Designing a Minibinder for a Laminin G-like Domain

A binder that lies against β-strands and their connecting loops faces a mixed chemical problem: it must cover exposed nonpolar side chains while giving polar groups partners to replace the water they lose. Here the target is a laminin G-like domain of the Drosophila melanogaster laminin α subunit.

Target sequence: RGLFFNNQKAFVKIFDHFDVGTEMKISFDFRPRDPNGLLFSVHGKNSYAILELVDNTLYFTVKTDLKNIVSTNYKLPNNESFCDGKTRNVQAIKSKFVINIAVDFISSNPGVGNEGSVITRTNRPLFLGGHVAFQRAPGIKTKKSFKGCISKVEVNQRMINITPNMVVGDIWQGYC

Starting binder: QQSELWRLLAGPEADLAARLLLRIAKEKRREAGEDDDDDSSSSYYQFNSEDFAEFLQELAEQQ

Folding the sequences together gives this model.
Amino acid sequence: RGLFFNNQKAFVKIFDHFDVGTEMKISFDFRPRDPNGLLFSVHGKNSYAILELVDNTLYFTVKTDLKNIVSTNYKLPNNESFCDGKTRNVQAIKSKFVINIAVDFISSNPGVGNEGSVITRTNRPLFLGGHVAFQRAPGIKTKKSFKGCISKVEVNQRMINITPNMVVGDIWQGYC
Amino acid sequence: QQSELWRLLAGPEADLAARLLLRIAKEKRREAGEDDDDDSSSSYYQFNSEDFAEFLQELAEQQ
């Protein structure tokens, strides 16, 4: 089952409180209709983990408890567009001070932070496809909700069954 | 299916992989003229494809 996003004010709230900690793995299939859009974010007081499309490039950025900001990106080869109608798998991983993105199981080059900056303690919702308040969400580069389809969402290798009570705004649940 | 790096960081060799990535990152930053003791909150290293190939080669040499 998949989710169709096409509204700036829509998002999914997967958990009310999600802690990134030392290890985090998020995986999903997507088919974007806009080269800009927030895919997921989670925040704590001074910390975050954010995956977003900005001008057809995926950016994964993590800020740790020790305020180390680590980033990596994934750009399709040959100036290809994510908005070409093709469904692709995206994987974002944090393991201690290392972060990475993979698209269709091909890794980006990783980002490596400081050795001691291994914990990203968050306690706010894990948002998918949009955000309740972009202007008050540190580290998010885009101010746009995702547009297109997202399916097969896994968090820490557990498939997430997205129910209507998790959905805010106008999101269609069906086949993508 | 999972990427090679995803499998490494999720598996029994995760600590070895992370240590090798960190060592290479520190080496590359030093070669670029950064202070070896710079553990500032804003510092990190973005691997390129040559760095990643070096990591894979060194990982294979350690078993």

The binder has 63 residues, with three helices and a long loop between the second and third. All structures and binding effects described here come from computation, not from experiment. Each trial makes substitutions in the current lead, the best design up to that point. Target residues are identified as such, and all others belong to the binder.

1. Consider Gln1→Asp + Ser41→Asn. Gln1 rests on target Phe105, while Ser41, in the long loop, touches target Lys67 and pairs with the backbone of target Asn68 and Ile69. Relative to the starting design, predicted affinity is lowered. Neither new residue keeps a stable contact, and Ser3 loses target Phe105 and Ser107. Loosening at either site could account for the decline.

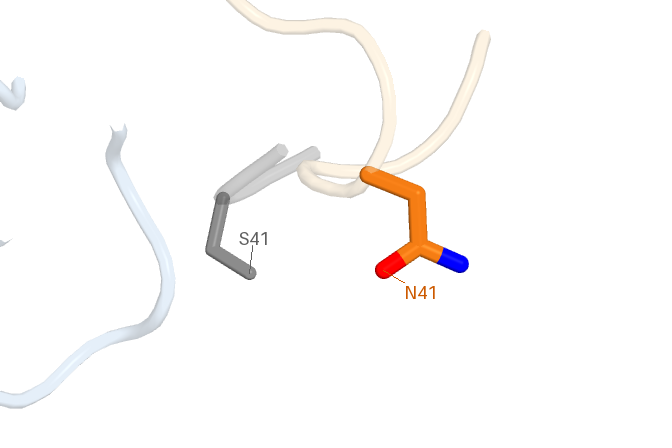
Ser41→Asn, with the old binder overlaid on the new pose, the old side chain gray and the new orange; target residues, blue elsewhere, are too distant to appear. Dashes in these pictures mark polar contacts in a single prediction; only those that persist from model to model count as bonds in the text.

2. In Gln1→Ser + Ser42→Gly, the residue against target Phe105 changes along with a loop serine that grazes target Asn68 and Ile69. Under this pair, modelled binding is worse. Ser1 only brushes target Ile106, and the loop loses hydrogen bonds to target Asn68 and Asn114. Serine may be too short to cover the phenyl ring, and glycine may slacken the loop.

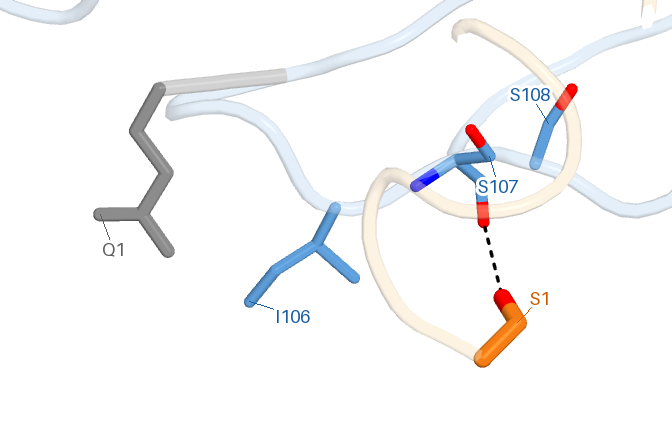
Gln1→Ser near target Ile106, Ser107 and Ser108, with the old binder overlaid on the new pose.

3. Arg7→Asn + Ala18→Leu alters a first-helix residue with no lasting target contact and a second-helix alanine that touches target Phe97. The predicted effect is to raise affinity, and this design becomes the current lead. Asn7 also finds no partner, but Leu18 spans target Lys96, Phe97 and Val98. The larger side chain probably buries more nonpolar surface, offsetting a lost salt bridge between Asp15 and target Lys96, although neither substitution is tested alone.

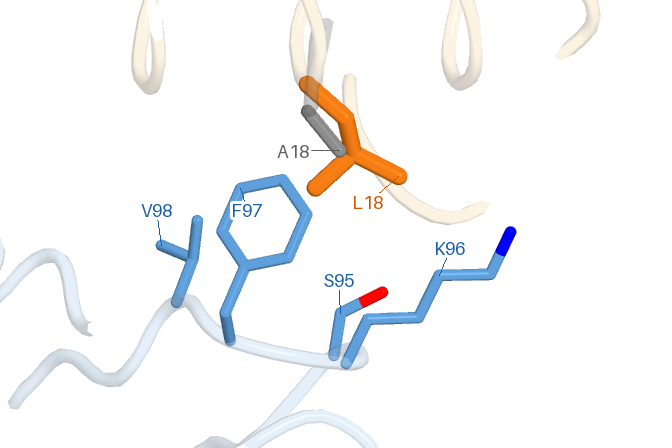
Ala18→Leu beside target Ser95, Lys96, Phe97 and Val98.

4. Consider Ser41→Asn + Tyr44→Gly. In the current lead, Ser41 only skims target Asn68 and Asn114, whereas Tyr44 lies along the strand formed by target Ile69, Val70 and Ser71. Computed affinity is lowered. Asn41 hardly reaches target Lys67, and Gly44 makes a backbone hydrogen bond to target Ile69. That bond seems a poor exchange for the broad face of an aromatic ring.

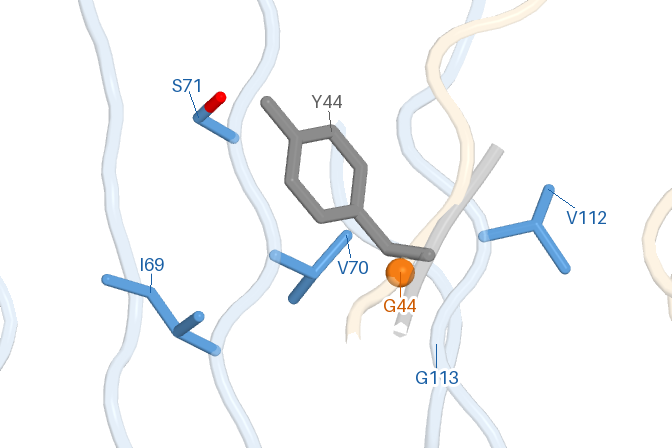
Tyr44→Gly beside target Ile69, Val70 and Ser71.

5. Ser3→Tyr + Tyr44→Ile + Tyr45→Met changes both the N-terminus and the long loop. Ser3 touches target Phe105 and hydrogen-bonds to target Gln91 and Ser107, Tyr44 covers its strand, and Tyr45 pairs with the backbone of target Val112. Under these substitutions, predicted binding is much worse. Tyr3 and Ile44 make only glancing contacts, while Met45 now lies on target Ile69 and Val70. The loop appears to have slipped out of register.

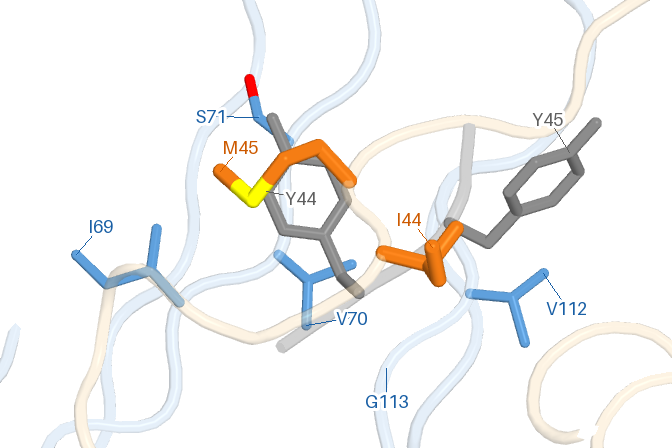
Tyr44→Ile + Tyr45→Met near target Ile69, Val70, Ser71 and Val112.

6. Tyr44→Gln + Asn48→Leu replaces the ring on target Ile69, Val70 and Ser71, along with a loop residue that just reaches target Asn109. The computed effect is to lower affinity sharply. The variant cannot be placed reliably on the target, so no new contacts can be read. Loss of aromatic packing is a plausible cause.

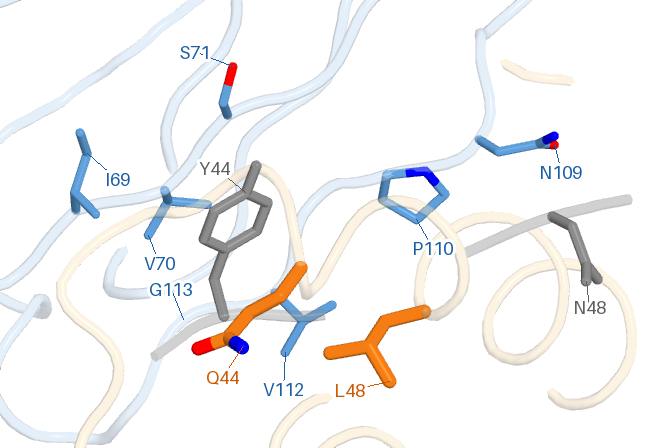
Tyr44→Gln + Asn48→Leu, overlaid on the earlier pose, near target Ile69, Val70, Asn109 and Pro110.

7. Consider Ser3→Ala + Leu5→Ala. Ser3 hydrogen-bonds to target Gln91 and Ser107, and Leu5, in the first helix, sits against target Asn100 and Pro110. Relative to the current lead, predicted affinity is greatly lowered. Both alanines make only faint contact, and Gln1, Gln2 and Trp6 also lose interactions. Removing a hydroxyl and a branched nonpolar group together probably loosens this whole end of the binder.

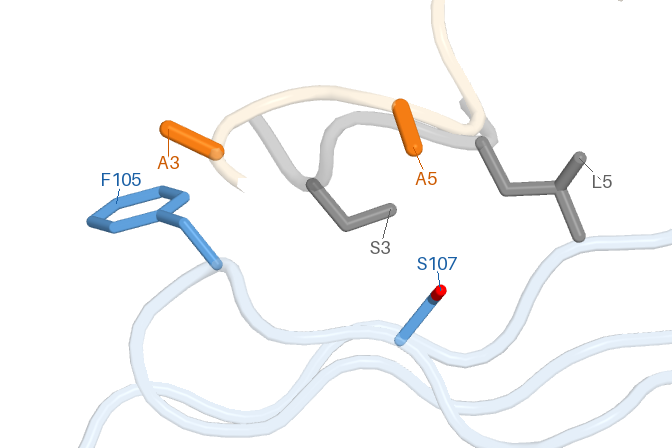
Ser3→Ala + Leu5→Ala near target Phe105 and Ser107, with the old binder overlaid on the new pose.

8. Gln2→Trp + Leu9→Ile changes a hydrogen-bond partner of target Lys25 and a first-helix residue resting on target Ser95. Under this pair, modelled binding is far worse. The pose shifts: Trp2 lies along target Ser107 through Pro110, Ile9 meets target Val98, and Gln1 and Ser3 no longer pack against target Phe105. The bulky indole may gain its contacts at the expense of the existing fit.

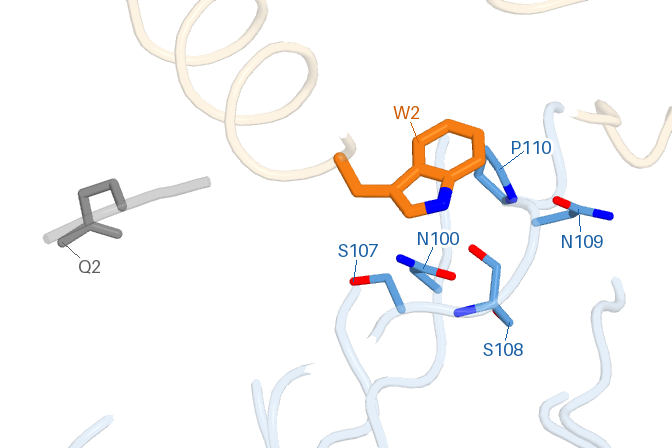
Gln2→Trp near target Asn100 and Ser107 through Pro110, with the old binder overlaid on the new pose.

9. Ala25→Gly + Phe47→Met affects two residues that touch target Val112, one from the second helix and one from the loop. Phe47 also covers target Asn109 and Pro110. The expected effect is to lower affinity. Gly25 loses contact, and Met47 keeps only the packing and backbone bond with target Pro110. Poorer coverage of this target loop may be responsible, and glycine may also weaken the helix.

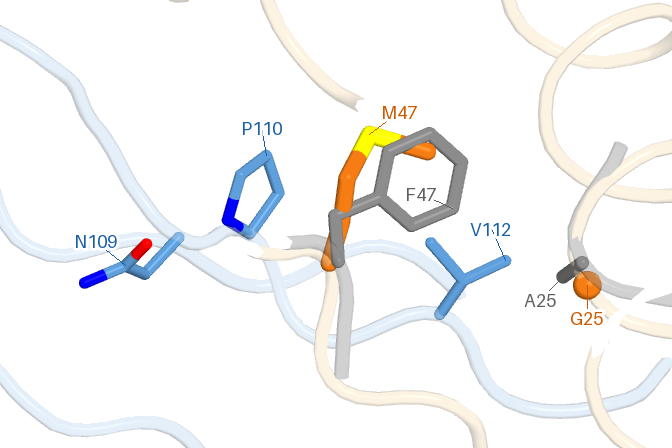
Ala25→Gly + Phe47→Met beside target Asn109, Pro110 and Val112.

10. Consider Gln1→Phe + Ser3→Leu. Both original residues lean on target Phe105, and Ser3 hydrogen-bonds to target Gln91 and Ser107. Computed affinity is lowered. Phe1 finds no settled partner, Leu3 merely grazes the surface, and Gln2 loses its bond to target Lys25. Despite the exposed phenyl ring, this patch seems to need polar groups to position the chain.

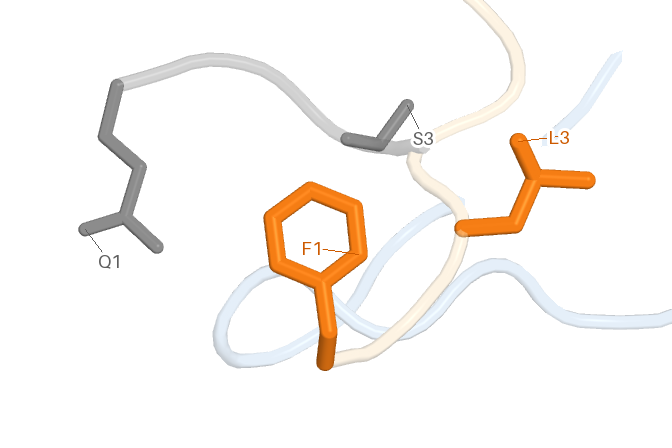
Gln1→Phe + Ser3→Leu, with the old binder overlaid on the new pose and no target residue near enough to draw.

11. Leu5→Val + Tyr44→Arg shortens the side chain on target Asn100 and Pro110 and replaces the ring on target Ile69, Val70 and Ser71. Under these substitutions, predicted binding is much worse. Val5 trades target Pro110 for target Ser107, and Arg44 retains only target Ile69. A flexible, charged chain probably covers this strand poorly, though the smaller valine may share the blame.

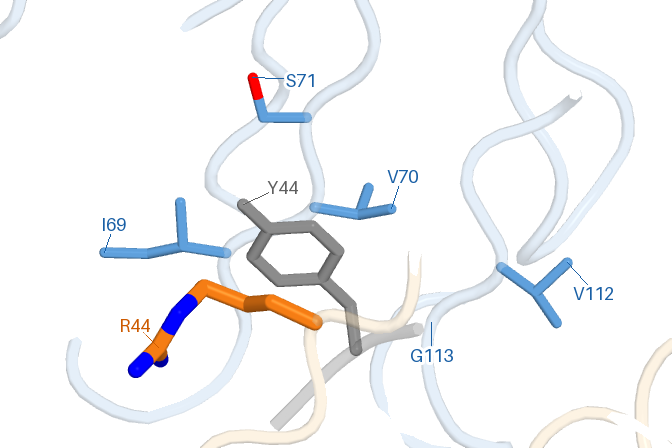
Tyr44→Arg beside target Ile69, Val70 and Ser71.

12. Ala14→Lys + Ser41→Asn + Gln46→Val involves a second-helix alanine with no regular partner, a serine that skims target Asn68 and Asn114, and a loop glutamine hydrogen-bonded to target Thr72. The predicted effect is to raise affinity, and all three pass into the current lead. Lys14 forms a salt bridge with target Glu23. Asn41 touches target Lys67 and bonds through its backbone to target Asn68 and Ile69, while Val46 sits against target Thr72 and Asn109. Charge pairing and valine's preference for an extended backbone may both help. Credit cannot be divided, and Asn41 also occurs in two less favorable variants.

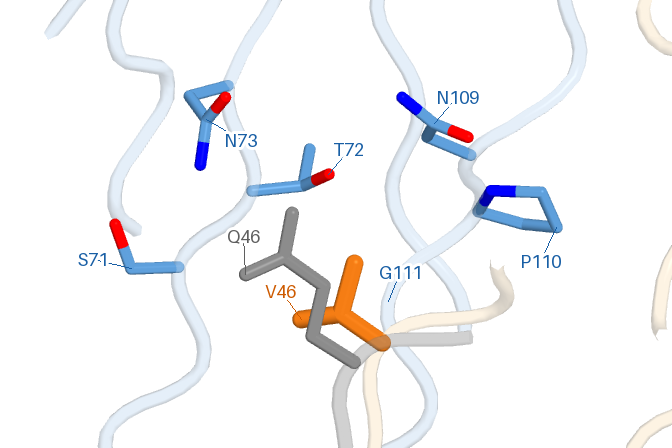
Gln46→Val among target Ser71, Thr72, Asn73, Asn109 and Pro110.

13. Consider Tyr44→Gly + Ser49→Asp. Tyr44 now covers target Val70 and Ser71, and Ser49, in the third helix, lightly touches target Ser108 and Asn109. Relative to the current lead, modelled affinity is greatly lowered. Gly44 bonds to the backbone of target Ile69 and Asp49 hydrogen-bonds to target Asn109, but Gln1 and Ser3 lose their packing against target Phe105. The added polar contacts apparently cannot repay the lost packing.

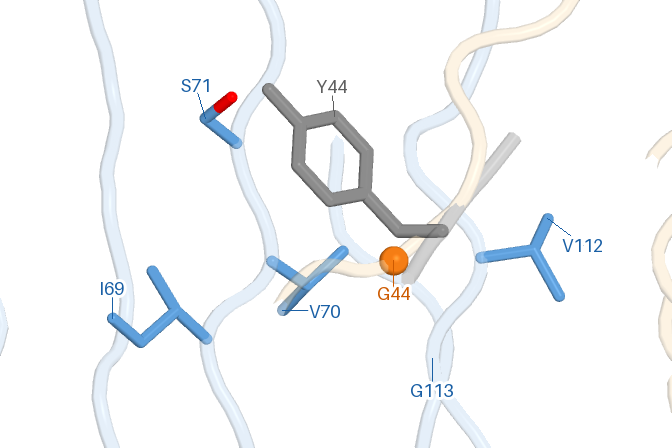
Tyr44→Gly with target Ile69 through Ser71, Val112 and Gly113.

14. Leu21→Ile + Phe52→Asn changes a second-helix contact with target Val98 and a third-helix ring lying on target Ser108 and Pro110. Under this pair, computed binding is worse. Ile21 keeps target Val98 and adds target Val112, whereas Asn52 scarcely reaches target Asn109 and Pro110. Aromatic rings pack well against proline, so losing the phenylalanine is the likelier cause, though it is not isolated.

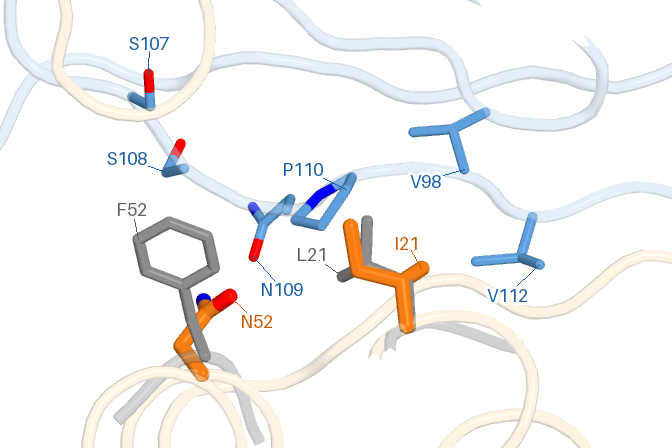
Leu21→Ile + Phe52→Asn near target Val98, Ser108, Pro110 and Val112.

15. Asp39→Ile + Tyr44→Gly + Leu59→Phe replaces a loop residue that brushes target Asn114, the ring on target Val70 and Ser71, and a third-helix leucine with no stable target contact. The expected effect is to lower affinity. Ile39 and Phe59 do not engage the target. Gly44 again bonds to target Ile69, while Asn41 loses its hold on target Lys67 through Ile69, suggesting a less securely seated loop.

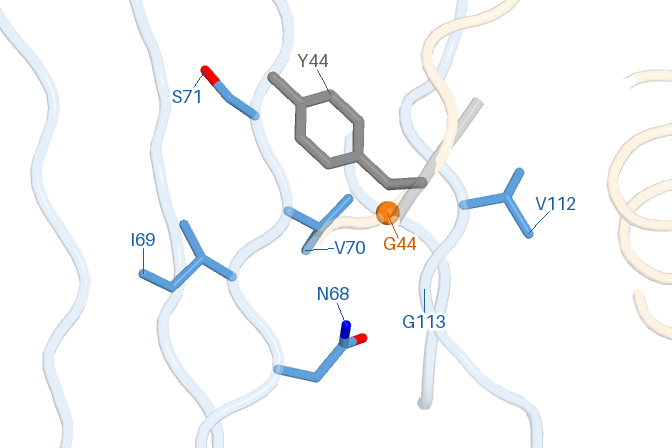
Tyr44→Gly beside target Asn68, Ile69, Val70 and Ser71.

16. Consider Ser42→Gly + Tyr44→Gly + Ser49→Asp. Ser42 grazes target Ile69, Tyr44 covers target Val70 and Ser71, and Ser49 skims target Ser108 and Asn109. Predicted affinity is greatly lowered. Gly42 makes little contact, Gly44 and Asp49 form the bonds seen in trial 13, and packing against target Phe105 is again lost. The missing ring and a more flexible loop probably contribute. Asp49 may add to the cost, since the Gly44 variants without it fall less far.

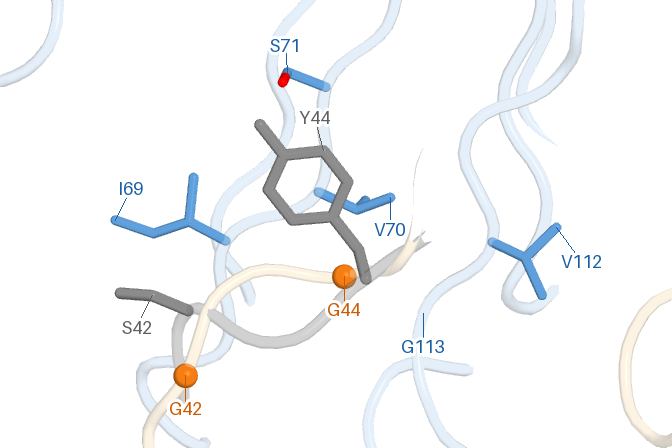
Ser42→Gly + Tyr44→Gly near target Ile69, Val70, Ser71 and Val112.

The best design overall is that of trial 12, which carries Arg7→Asn + Ala14→Lys + Ala18→Leu + Ser41→Asn + Gln46→Val. It is predicted to bind far better than the starting design, and its interface is modelled with confidence.

Final binder: QQSELWNLLAGPEKDLALRLLLRIAKEKRREAGEDDDDDSNSSYYVFNSEDFAEFLQELAEQQ

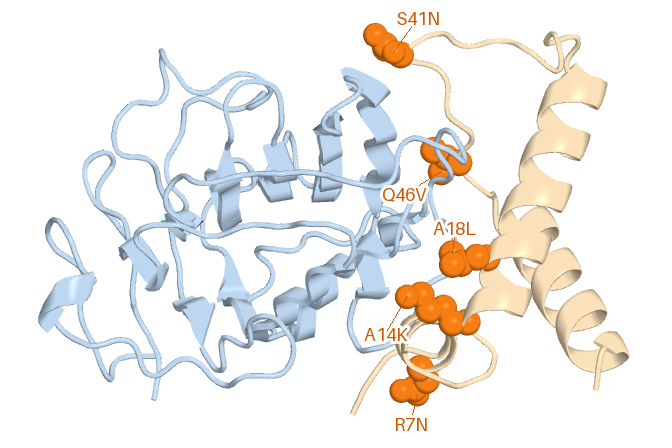
The final complex, with the target pale blue, the binder pale orange and the substituted side chains as orange spheres.

Because substitutions always come in groups, preferences at single positions are inferences. In the helices, the predictions favor nonpolar coverage: Leu18, Leu21 and Leu22 around target Phe97 and Val98, Ala25 on target Val112, Leu5 on target Asn100 and Pro110, and Trp6 on target Lys25 and Ile93. Lys14 and Lys26 supply positive charges opposite target Glu23 and Glu115.

In the long loop, the favored design makes backbone hydrogen bonds from positions 41, 43, 45 and 47 and places a compact valine at 46. Aromatic rings appear to carry much of the packing, with Tyr44 on target Val70 and Ser71, and Phe47 and the third helix's Phe52 around target Pro110. The case is strongest for Tyr44, since every variant lacking it is predicted to bind less well.

The predictions also favor a polar N-terminus beside target Phe105. They disfavor bulky hydrophobic residues at positions 1 to 3, shorter side chains at position 5, new glycines at the interface, and giving up a well-packed ring for an extra hydrogen bond.